Side-chain substitutions in an antibody designed against CbpM

A lone tryptophan stood out among the aliphatic and acidic residues of the site on chaperone modulatory protein CbpM, from Escherichia coli O1:K1 / APEC. The binder was an antibody Fv. Every structure here, and every gain, loss or tie, was computed rather than measured.

Target: MANVTVTFTITEFCLHTGISEEELNEIVGLGVVEPSEIQETTWVFDDHAAIVVQRAVRLRHELALDWPGIAVALTLMDDIAHLKQENRLLRQRLSRFVAHP

Starting antibody: VH: EVQLVQSGAEVKKPGESLKISCKGSGYIFSVYGVGWVRQMPGKGLEWMGMIDLFKSEIRYSPSFQGQVTISADKSITTAYLQWSSLKASDTAMYYCARLRVQNLIQWLDPWGQGTLVTVSS VL: DIVMTQTPLSSPVTLGQPASISCRSSQSLDGFLILRQVSWLQQRPGQPPRLLIYKLSRRASGVPDRFSGSGAGTDFTLKISRVEAEDVGVYYCMQFLQGLPTFGGGTKVEIK

This is the structural model for those sequences.
């Protein structure tokens, strides 16, 4: 499968993700999503950013939180994922000391 | 690569003005901030202040309010620290560092290489 | 302002042995998000500071896993499990609460 990089202007991105430009400005400022580049003083977003925002929109709907609340939730979910990975690795190291006779 | 590159070392006399620079590359400059940190010879790190490029706001540490001016030019992705009248006590290493200004959890990464400012008669 | 007090001021260690650096804040950092406002910086001789640990315990990119951060309340710790020659330098804790960061006074790690 050939790699296709999809980029969006602000208007296209907002239509694709279902958020307003005001909301986009807010969530960029909160660090929920970051533009892939600036072209002539305007933000450009890629398809990874669209996936991130679509997830954030779904969480906002499900949790009935404002955007700062969603930013906190996403930060905590990332921390949980890292802690789970660390726990898994530590358990792997400990399991080498429990051998079957 | 995300980088902050600072202007070169300066040797100045008391009473002279100075403007040092910090150029960011490899990231979207306007959605971050730039902080300034002083390190006096043989001493630790001191926060001077920062510019929030997203909100276009400048915040100074109380110890440095009125002592320096922080500014930026987004078009060339450069932040500045300047003095209108240098003192011998301004002799120090000055670092810039990037921060995300609206994140709920903040840290300083990356750091510039530093600009040594020497102020002597 | 939150004062960050580091101990020891100097930590001479034998190569391959562990090192532990303590940092105490002047007020409790026991908020859900507040605790994660703690970072550790490394400054090797003649070099700028470098981010080592952020979000209390998360290693920055390129930082070896011999470095770990932990803490709660007013007490925070940076550990180096096996000190290497490249680990010589000064280590600073910092907090970034309410948009006003403050730094610890630094701990010099050196090889004895």
């Amino acid at each position: 499968m050939a790699n296709v990089t999809v980029t969006f202007t602000i208007t296209e991105f907002c239509l694709h993700t279902g958020i307003s430009e005001e909301e986009l400005n807010e969530i960029v400022g909160l660090g929920v999503v970051e533009p892939s580049e600036i072209q002539e003083t305007t933000w450009v977003f890629d398809d990874h950013a669209a996936i991130v925002v679509q997830r954030a929109v779904r969480l906002r709907h499900e949790l009935a939180l404002d955007w700062p609340g969603i930013a906190v939730a996403l930060t905590l979910m990332d921390d949980i994922a890292h802690l789970k990975q660390e726990n898994r690795l530590l358990r792997q190291r400990l399991s080498r000391f429990v051998a079957h006779p | 690569e995300v980088q902050l590159v600072q202007s070169g070392a300066e040797v100045k006399k008391p009473g002279e003005s100075l403007k040092i620079s910090c150029k960011g590359s490899g990231y979207i400059f306007s959605v971050y901030g730039v902080g300034w940190v002083r390190q006096m010879p043989g001493k630790g790190l001191e926060w001077m202040g920062m510019i929030d490029l997203f909100k276009s706001e400048i915040r100074y540490s109380p110890s440095f309010q009125g002592q320096v001016t922080i500014s930026a030019d987004k078009s060339i992705t450069t932040a500045y620290l300047q003095w209108s009248s240098l003192k011998a006590s301004d002799t120090a290493m000055y670092y810039c560092a990037r921060l995300r200004v609206q994140n709920l959890i903040q840290w300083l990464d990356p750091w510039g290489q530093g600009t040594l400012v020497t102020v002597s008669s | 302002d939150i004062v960050m007090t580091q101990t020891p001021l100097s930590s001479p260690v034998t190569l391959g042995q562990p090192a532990s650096i303590s940092c105490r804040s002047s007020q409790s950092l026991d908020g859900f998000l507040i605790l994660r406002q703690v970072s550790w910086l490394q400054q090797r001789p003649g070099q700028p500071p470098r981010l080592l640990i952020y979000k209390l315990s998360r290693r920055a990119s390129g930082v070896p896993d011999r470095f770990s951060g932990s803490g709660a309340g007013t007490d925070f710790t940076l550990k180096i499990s096996r000190v290497e020659a490249e680990d010589v330098g000064v280590y600073y804790c910092m907090q970034f609460l309410q948009g006003l960061p403050t730094f610890g006074g630094g701990t010099k790690v050196e090889i004895k």

Numbering ran sequentially along each chain, not by an antibody scheme. Antibody residues are marked heavy or light, and all others belong to the target. Each mutant was compared with the reference, the best design up to that point.

The first mutant combined heavy L104A in CDR-H3 with light F32Y in CDR-L1. The start had no reliable pose, so the old contacts were unknown. The mutant ranked higher and became the reference. Heavy A104 formed a main-chain hydrogen bond with target L30, while light Y32 found no consistent partner. Neither substitution could be credited alone.

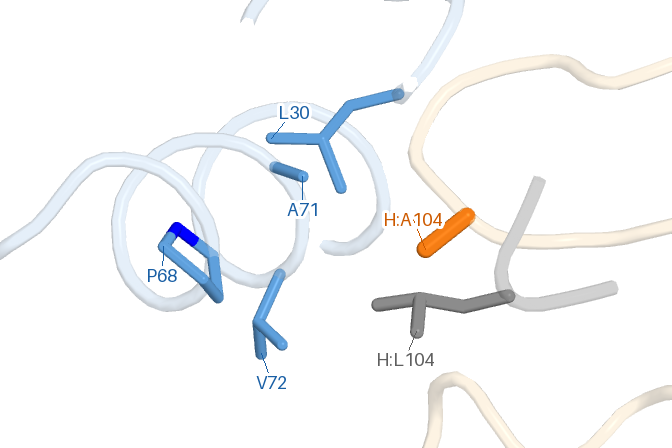
Heavy L104A, with the old side chain gray, the new one orange and target L30, P68, A71 and V72 blue. Here and below, any dashes link polar atoms that lie close in one sampled model; the text follows the consensus of the predictions, so the two can differ.

Heavy I28V in CDR-H1 came with heavy V101L in CDR-H3. The isoleucine had lain against target P35, E37 and I38, and the valine against L30. The ranking held level, and neither was kept. The shorter heavy V28 lost I38 while the longer heavy L101 added G31, perhaps an even trade.

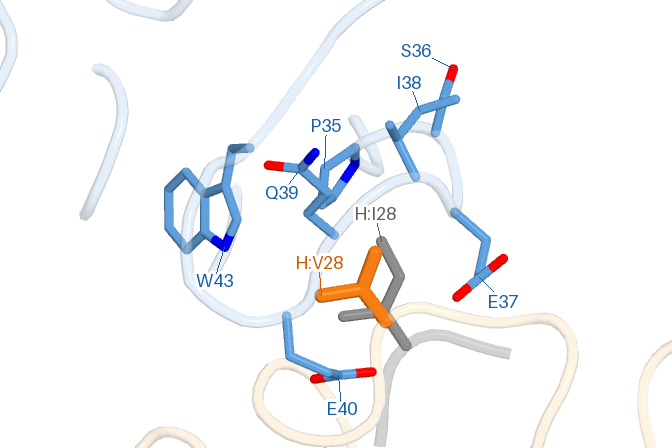
Heavy I28V beside target P35 through E40 and W43.

Light Y32F removed the hydroxyl from a ring that had no settled contact. This mutant tied with the reference and was set aside. The phenylalanine met target L76 and D79, but the salt bridge from light R58 to D78 disappeared, possibly cancelling the benefit.

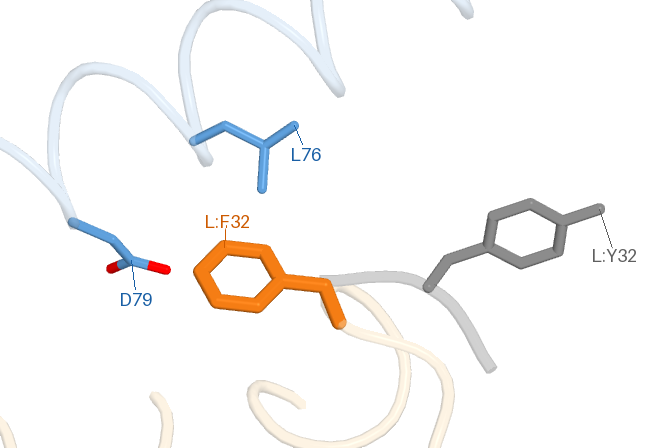
Light Y32F near target L76 and D79, with the old binder laid onto the new pose.

Heavy I28V was then paired with heavy V101I, again altering the residues against target P35, E37 and I38 and against L30. The modelled interface improved, and both were carried forward. Heavy V28 rested on the strand at S36 and E37, and heavy I101 stayed on L30. The contrast with the leucine pairing suggested that a beta-branched side chain suited heavy position 101 in this background, though the contacts did not show why.

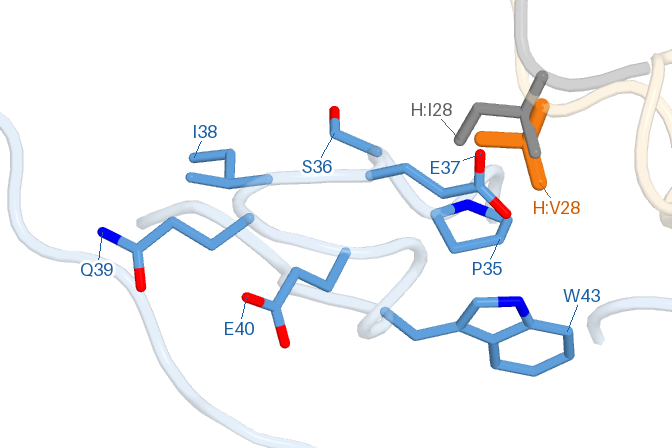
Heavy I28V with target P35, S36, E37, I38 and their neighbors.

Heavy N103V replaced a CDR-H3 asparagine that made main-chain hydrogen bonds with target L30 and G31, touched A71 and L74, and bonded through its backbone to T75. It underperformed in silico and was dropped. Valine retained only the L30 bond and the A71 contact, and heavy R100 lost its salt bridge to E34. Branching so near the backbone may have disturbed the loop's shape.

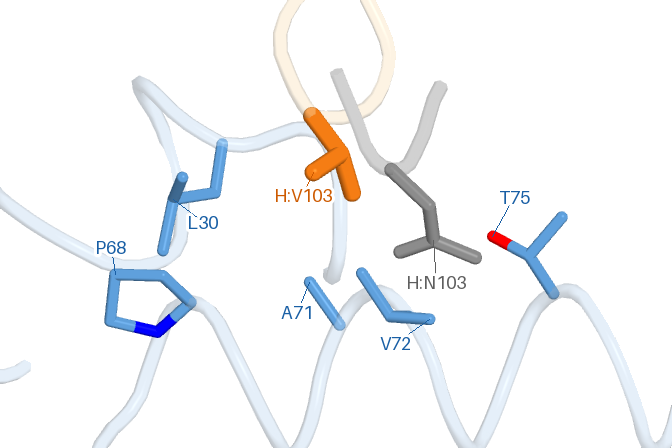
Heavy N103V near target L30, A71 and T75, with the old binder superimposed on the new pose.

Heavy I101L was combined with light Y32F. In the current reference, heavy I101 touched target L30, while light Y32 now lay against L76 and D79 and hydrogen-bonded to the latter. The result was a tie, so the reference stood. Leucine added G31, and phenylalanine exchanged the hydrogen bond for contact with T75, which suggested that the hydroxyl was dispensable.

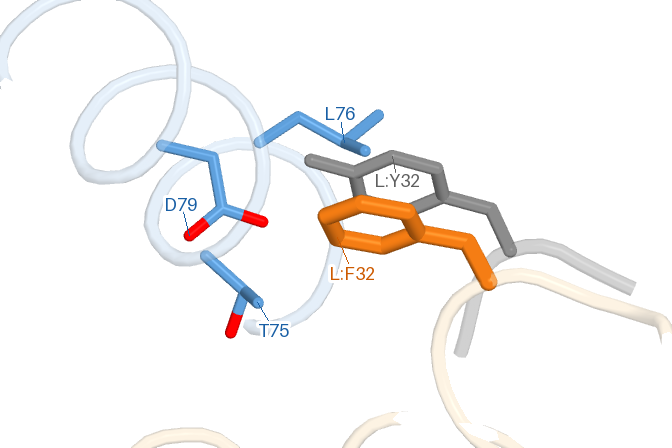
Light Y32F beside target T75, L76 and D79.

Heavy I101M and light R58N altered the isoleucine on target L30 and a CDR-L2 arginine that paired with D78 and leaned on H82. The modelled interface was about as good as before, and neither substitution was adopted. Methionine still reached L30, whereas asparagine had no lasting contact. New hydrogen bonding between heavy S30 and target E40 may have offset the missing salt bridge.

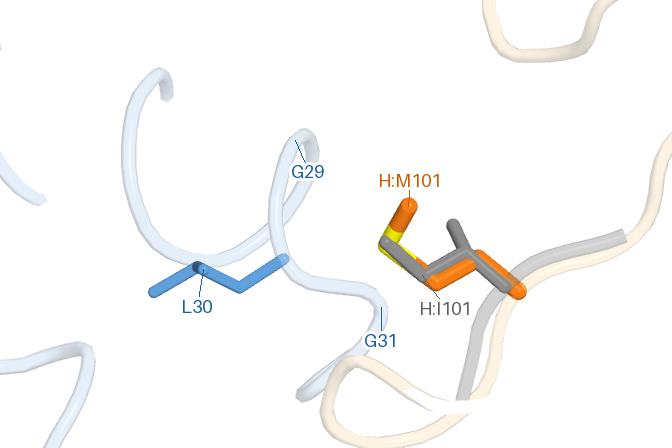
Heavy I101M next to target G29, L30 and G31.

Light R58E reversed the charge of that same partner of target D78 and H82. The mutant ranked lower, and arginine stayed. Glutamate sat close to the negatively charged D79, and elsewhere heavy F54 lost target V28 and the site's tryptophan, W43. Since neutral asparagine had been tolerated, repulsion was a likelier cause than loss of the salt bridge alone.

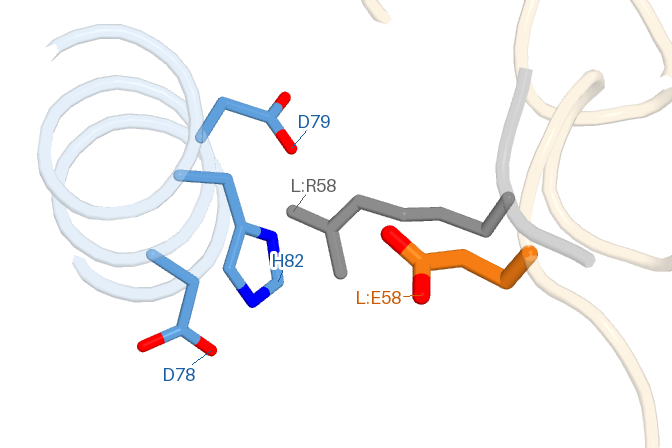
Light R58E with target D78, D79 and H82.

Heavy A104L and light Y32F restored the starting residues at both positions. The alanine had offered only its backbone bond to target L30, and the tyrosine had engaged L76 and D79. The pair outperformed the reference in silico and replaced it. Heavy L104 kept the bond and added side-chain packing on L30 and A71, while light F32 covered V72, T75 and L76. Both plausibly buried more nonpolar helix surface. Because the opposite substitutions had helped earlier, their value apparently depended on the surrounding sequence.

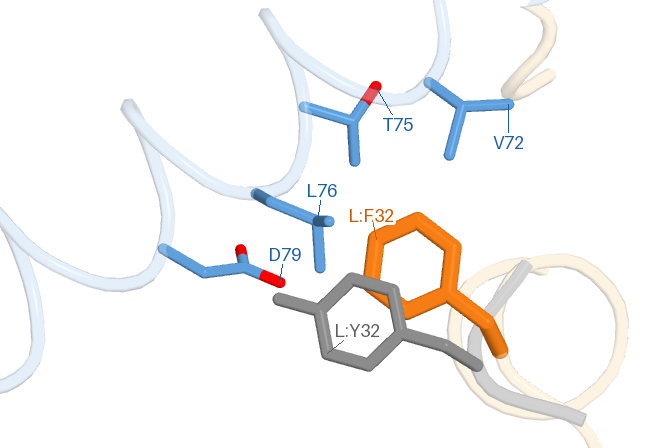
Light Y32F alongside target V72, T75, L76 and D79.

Heavy Y32H changed a CDR-H1 tyrosine that both rested on target E34 and hydrogen-bonded to it. This mutant ranked higher and was retained. Histidine preserved the hydrogen bond without the packing. A smaller, more polar ring may have suited the acidic loop residue better.

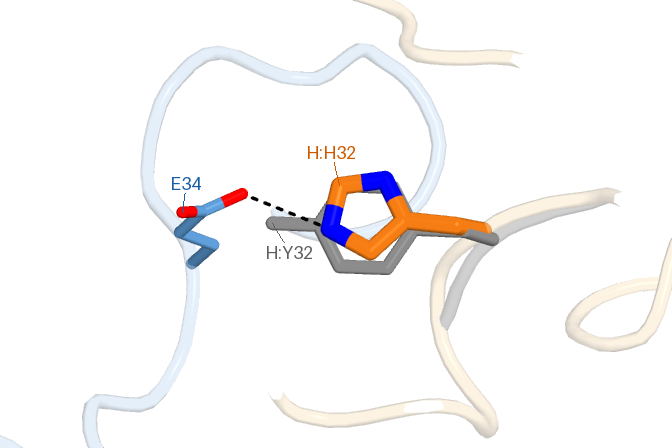
Heavy Y32H beside target E34.

Light I34A trimmed a CDR-L1 side chain that made no persistent contact with the target. The modelled interface improved, and alanine entered the reference. It had no regular partner either, so the contacts left this gain unexplained.

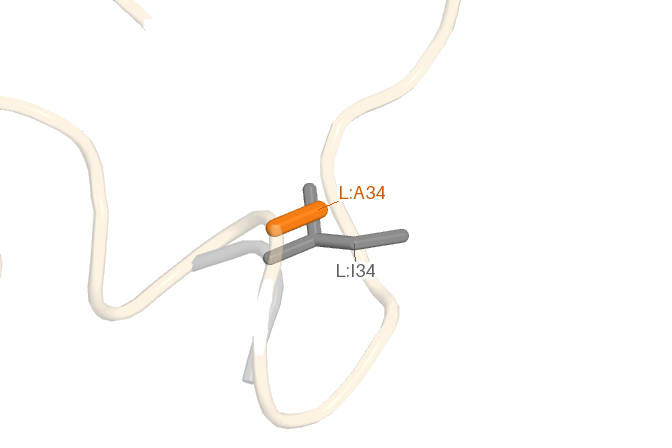
Light I34A, with no target residue near enough to draw.

Heavy H32R and heavy N103W enlarged the histidine bonded to target E34 and the asparagine set among L30, G31, A71, L74 and T75. The mutant ranked far lower and was discarded. Arginine bonded to the backbone of target V28 and formed a salt bridge with E34, while heavy R100 lost its own. Tryptophan added packing on target V32, T75 and D78 but gave up the backbone bond to T75. Competition for E34, crowding by the large ring, or both could have outweighed the added contacts.

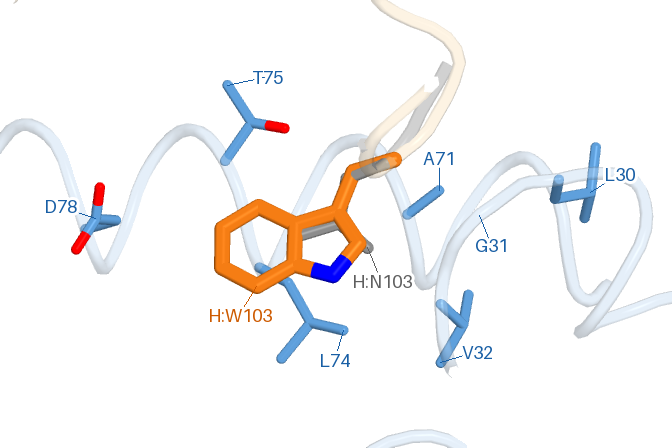
Heavy N103W among target L30, G31, V32, A71, L74, T75 and D78.

Heavy V31W accompanied light F32L. The CDR-H1 valine had nestled against target V28, P35 and W43, and the phenylalanine against V72, T75 and L76. The modelled interface deteriorated sharply, leaving the reference in place. Heavy W31 gained E34 and a bond to the backbone of target V28 but lost W43, and light L32 held only L76. Too much bulk at one patch or too little at the other may have been responsible.

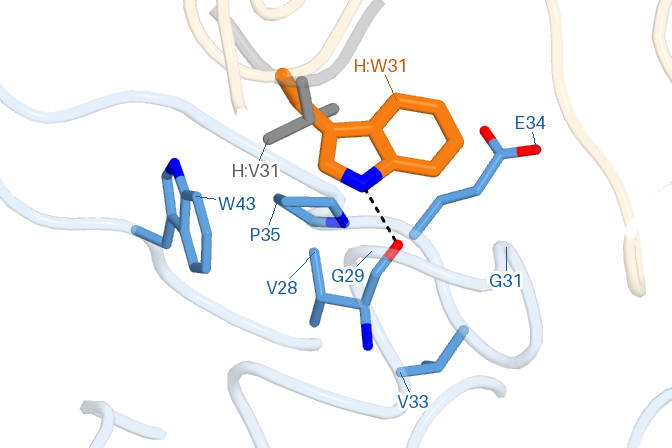
Heavy V31W near target V28, E34, P35 and W43.

Heavy I101L was tested alone, at the contact with target L30. It ranked about level and was not kept. Leucine again added G31, while heavy R100 lost its salt bridge and heavy L104 some packing. Any advantage of isoleucine over leucine therefore seemed to depend on the background.

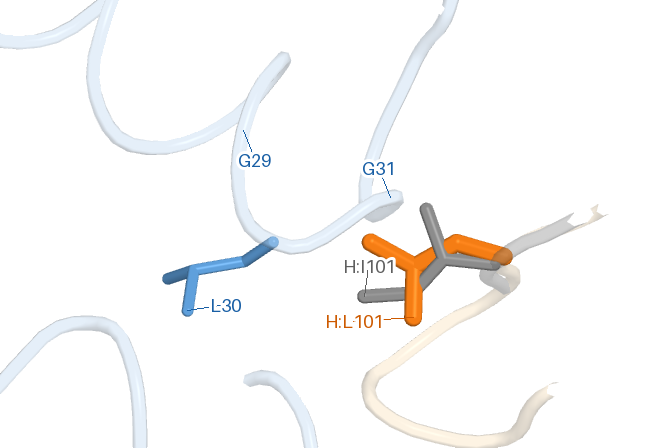
Heavy I101L beside target G29, L30 and G31.

Light R36Q neutralized a CDR-L1 arginine that formed a salt bridge with target D79. The mutant underperformed in silico, so arginine remained. Glutamine still hydrogen-bonded to D79, but light F32 lost T75 and L76. The charge pair probably helped hold this loop against the helix.

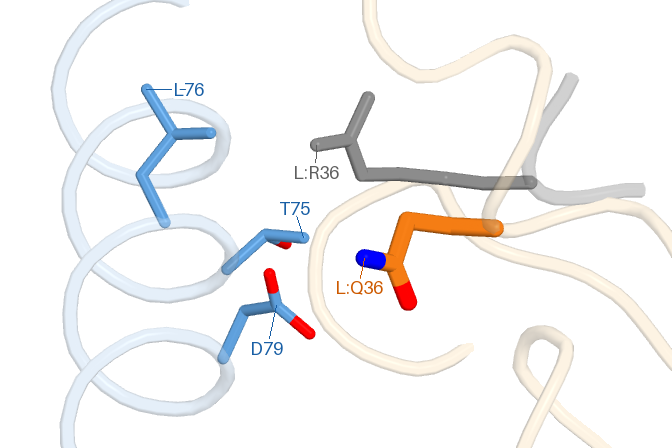
Light R36Q with target T75, L76 and D79.

The best design overall ranked far higher than the start and differed from it by heavy I28V, heavy Y32H, heavy V101I and light I34A.

Final antibody: VH: EVQLVQSGAEVKKPGESLKISCKGSGYVFSVHGVGWVRQMPGKGLEWMGMIDLFKSEIRYSPSFQGQVTISADKSITTAYLQWSSLKASDTAMYYCARLRIQNLIQWLDPWGQGTLVTVSS VL: DIVMTQTPLSSPVTLGQPASISCRSSQSLDGFLALRQVSWLQQRPGQPPRLLIYKLSRRASGVPDRFSGSGAGTDFTLKISRVEAEDVGVYYCMQFLQGLPTFGGGTKVEIK

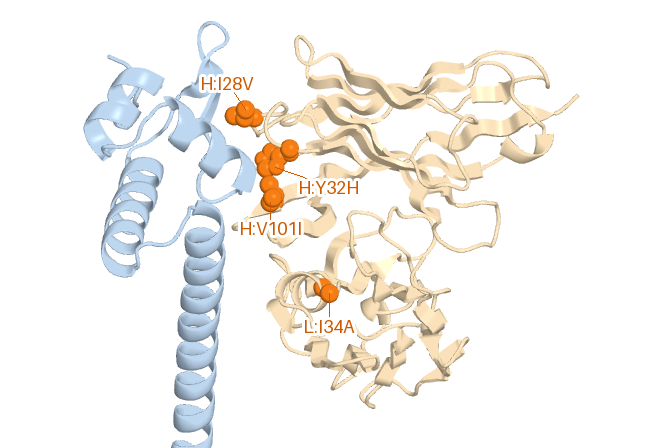
The whole final complex, with the target pale blue, the binder pale orange and side chains that differ from the start as orange spheres.

The predictions favored a CDR-H3 whose backbone bonded to target L30 and G31, with asparagine at heavy 103, leucine at heavy 104 against L30, P68 and A71, and a medium-sized hydrophobic residue at heavy 101. On one flank, heavy V28 lay along the strand, heavy V31 and heavy F54 covered target V28 and W43, and heavy H32 and heavy R100 met E34. On the other, the models preferred an aromatic ring at light 32, a small residue at light 34, and arginine at light 36 facing D79. Light R58 also paired with D78 and D79 but appeared more replaceable.

The predictions disfavored an acid at light 58, loss of charge at light 36 and valine at heavy 103. The steepest falls came from the paired substitutions that put tryptophan at heavy 31 or heavy 103, although neither tryptophan was tested alone.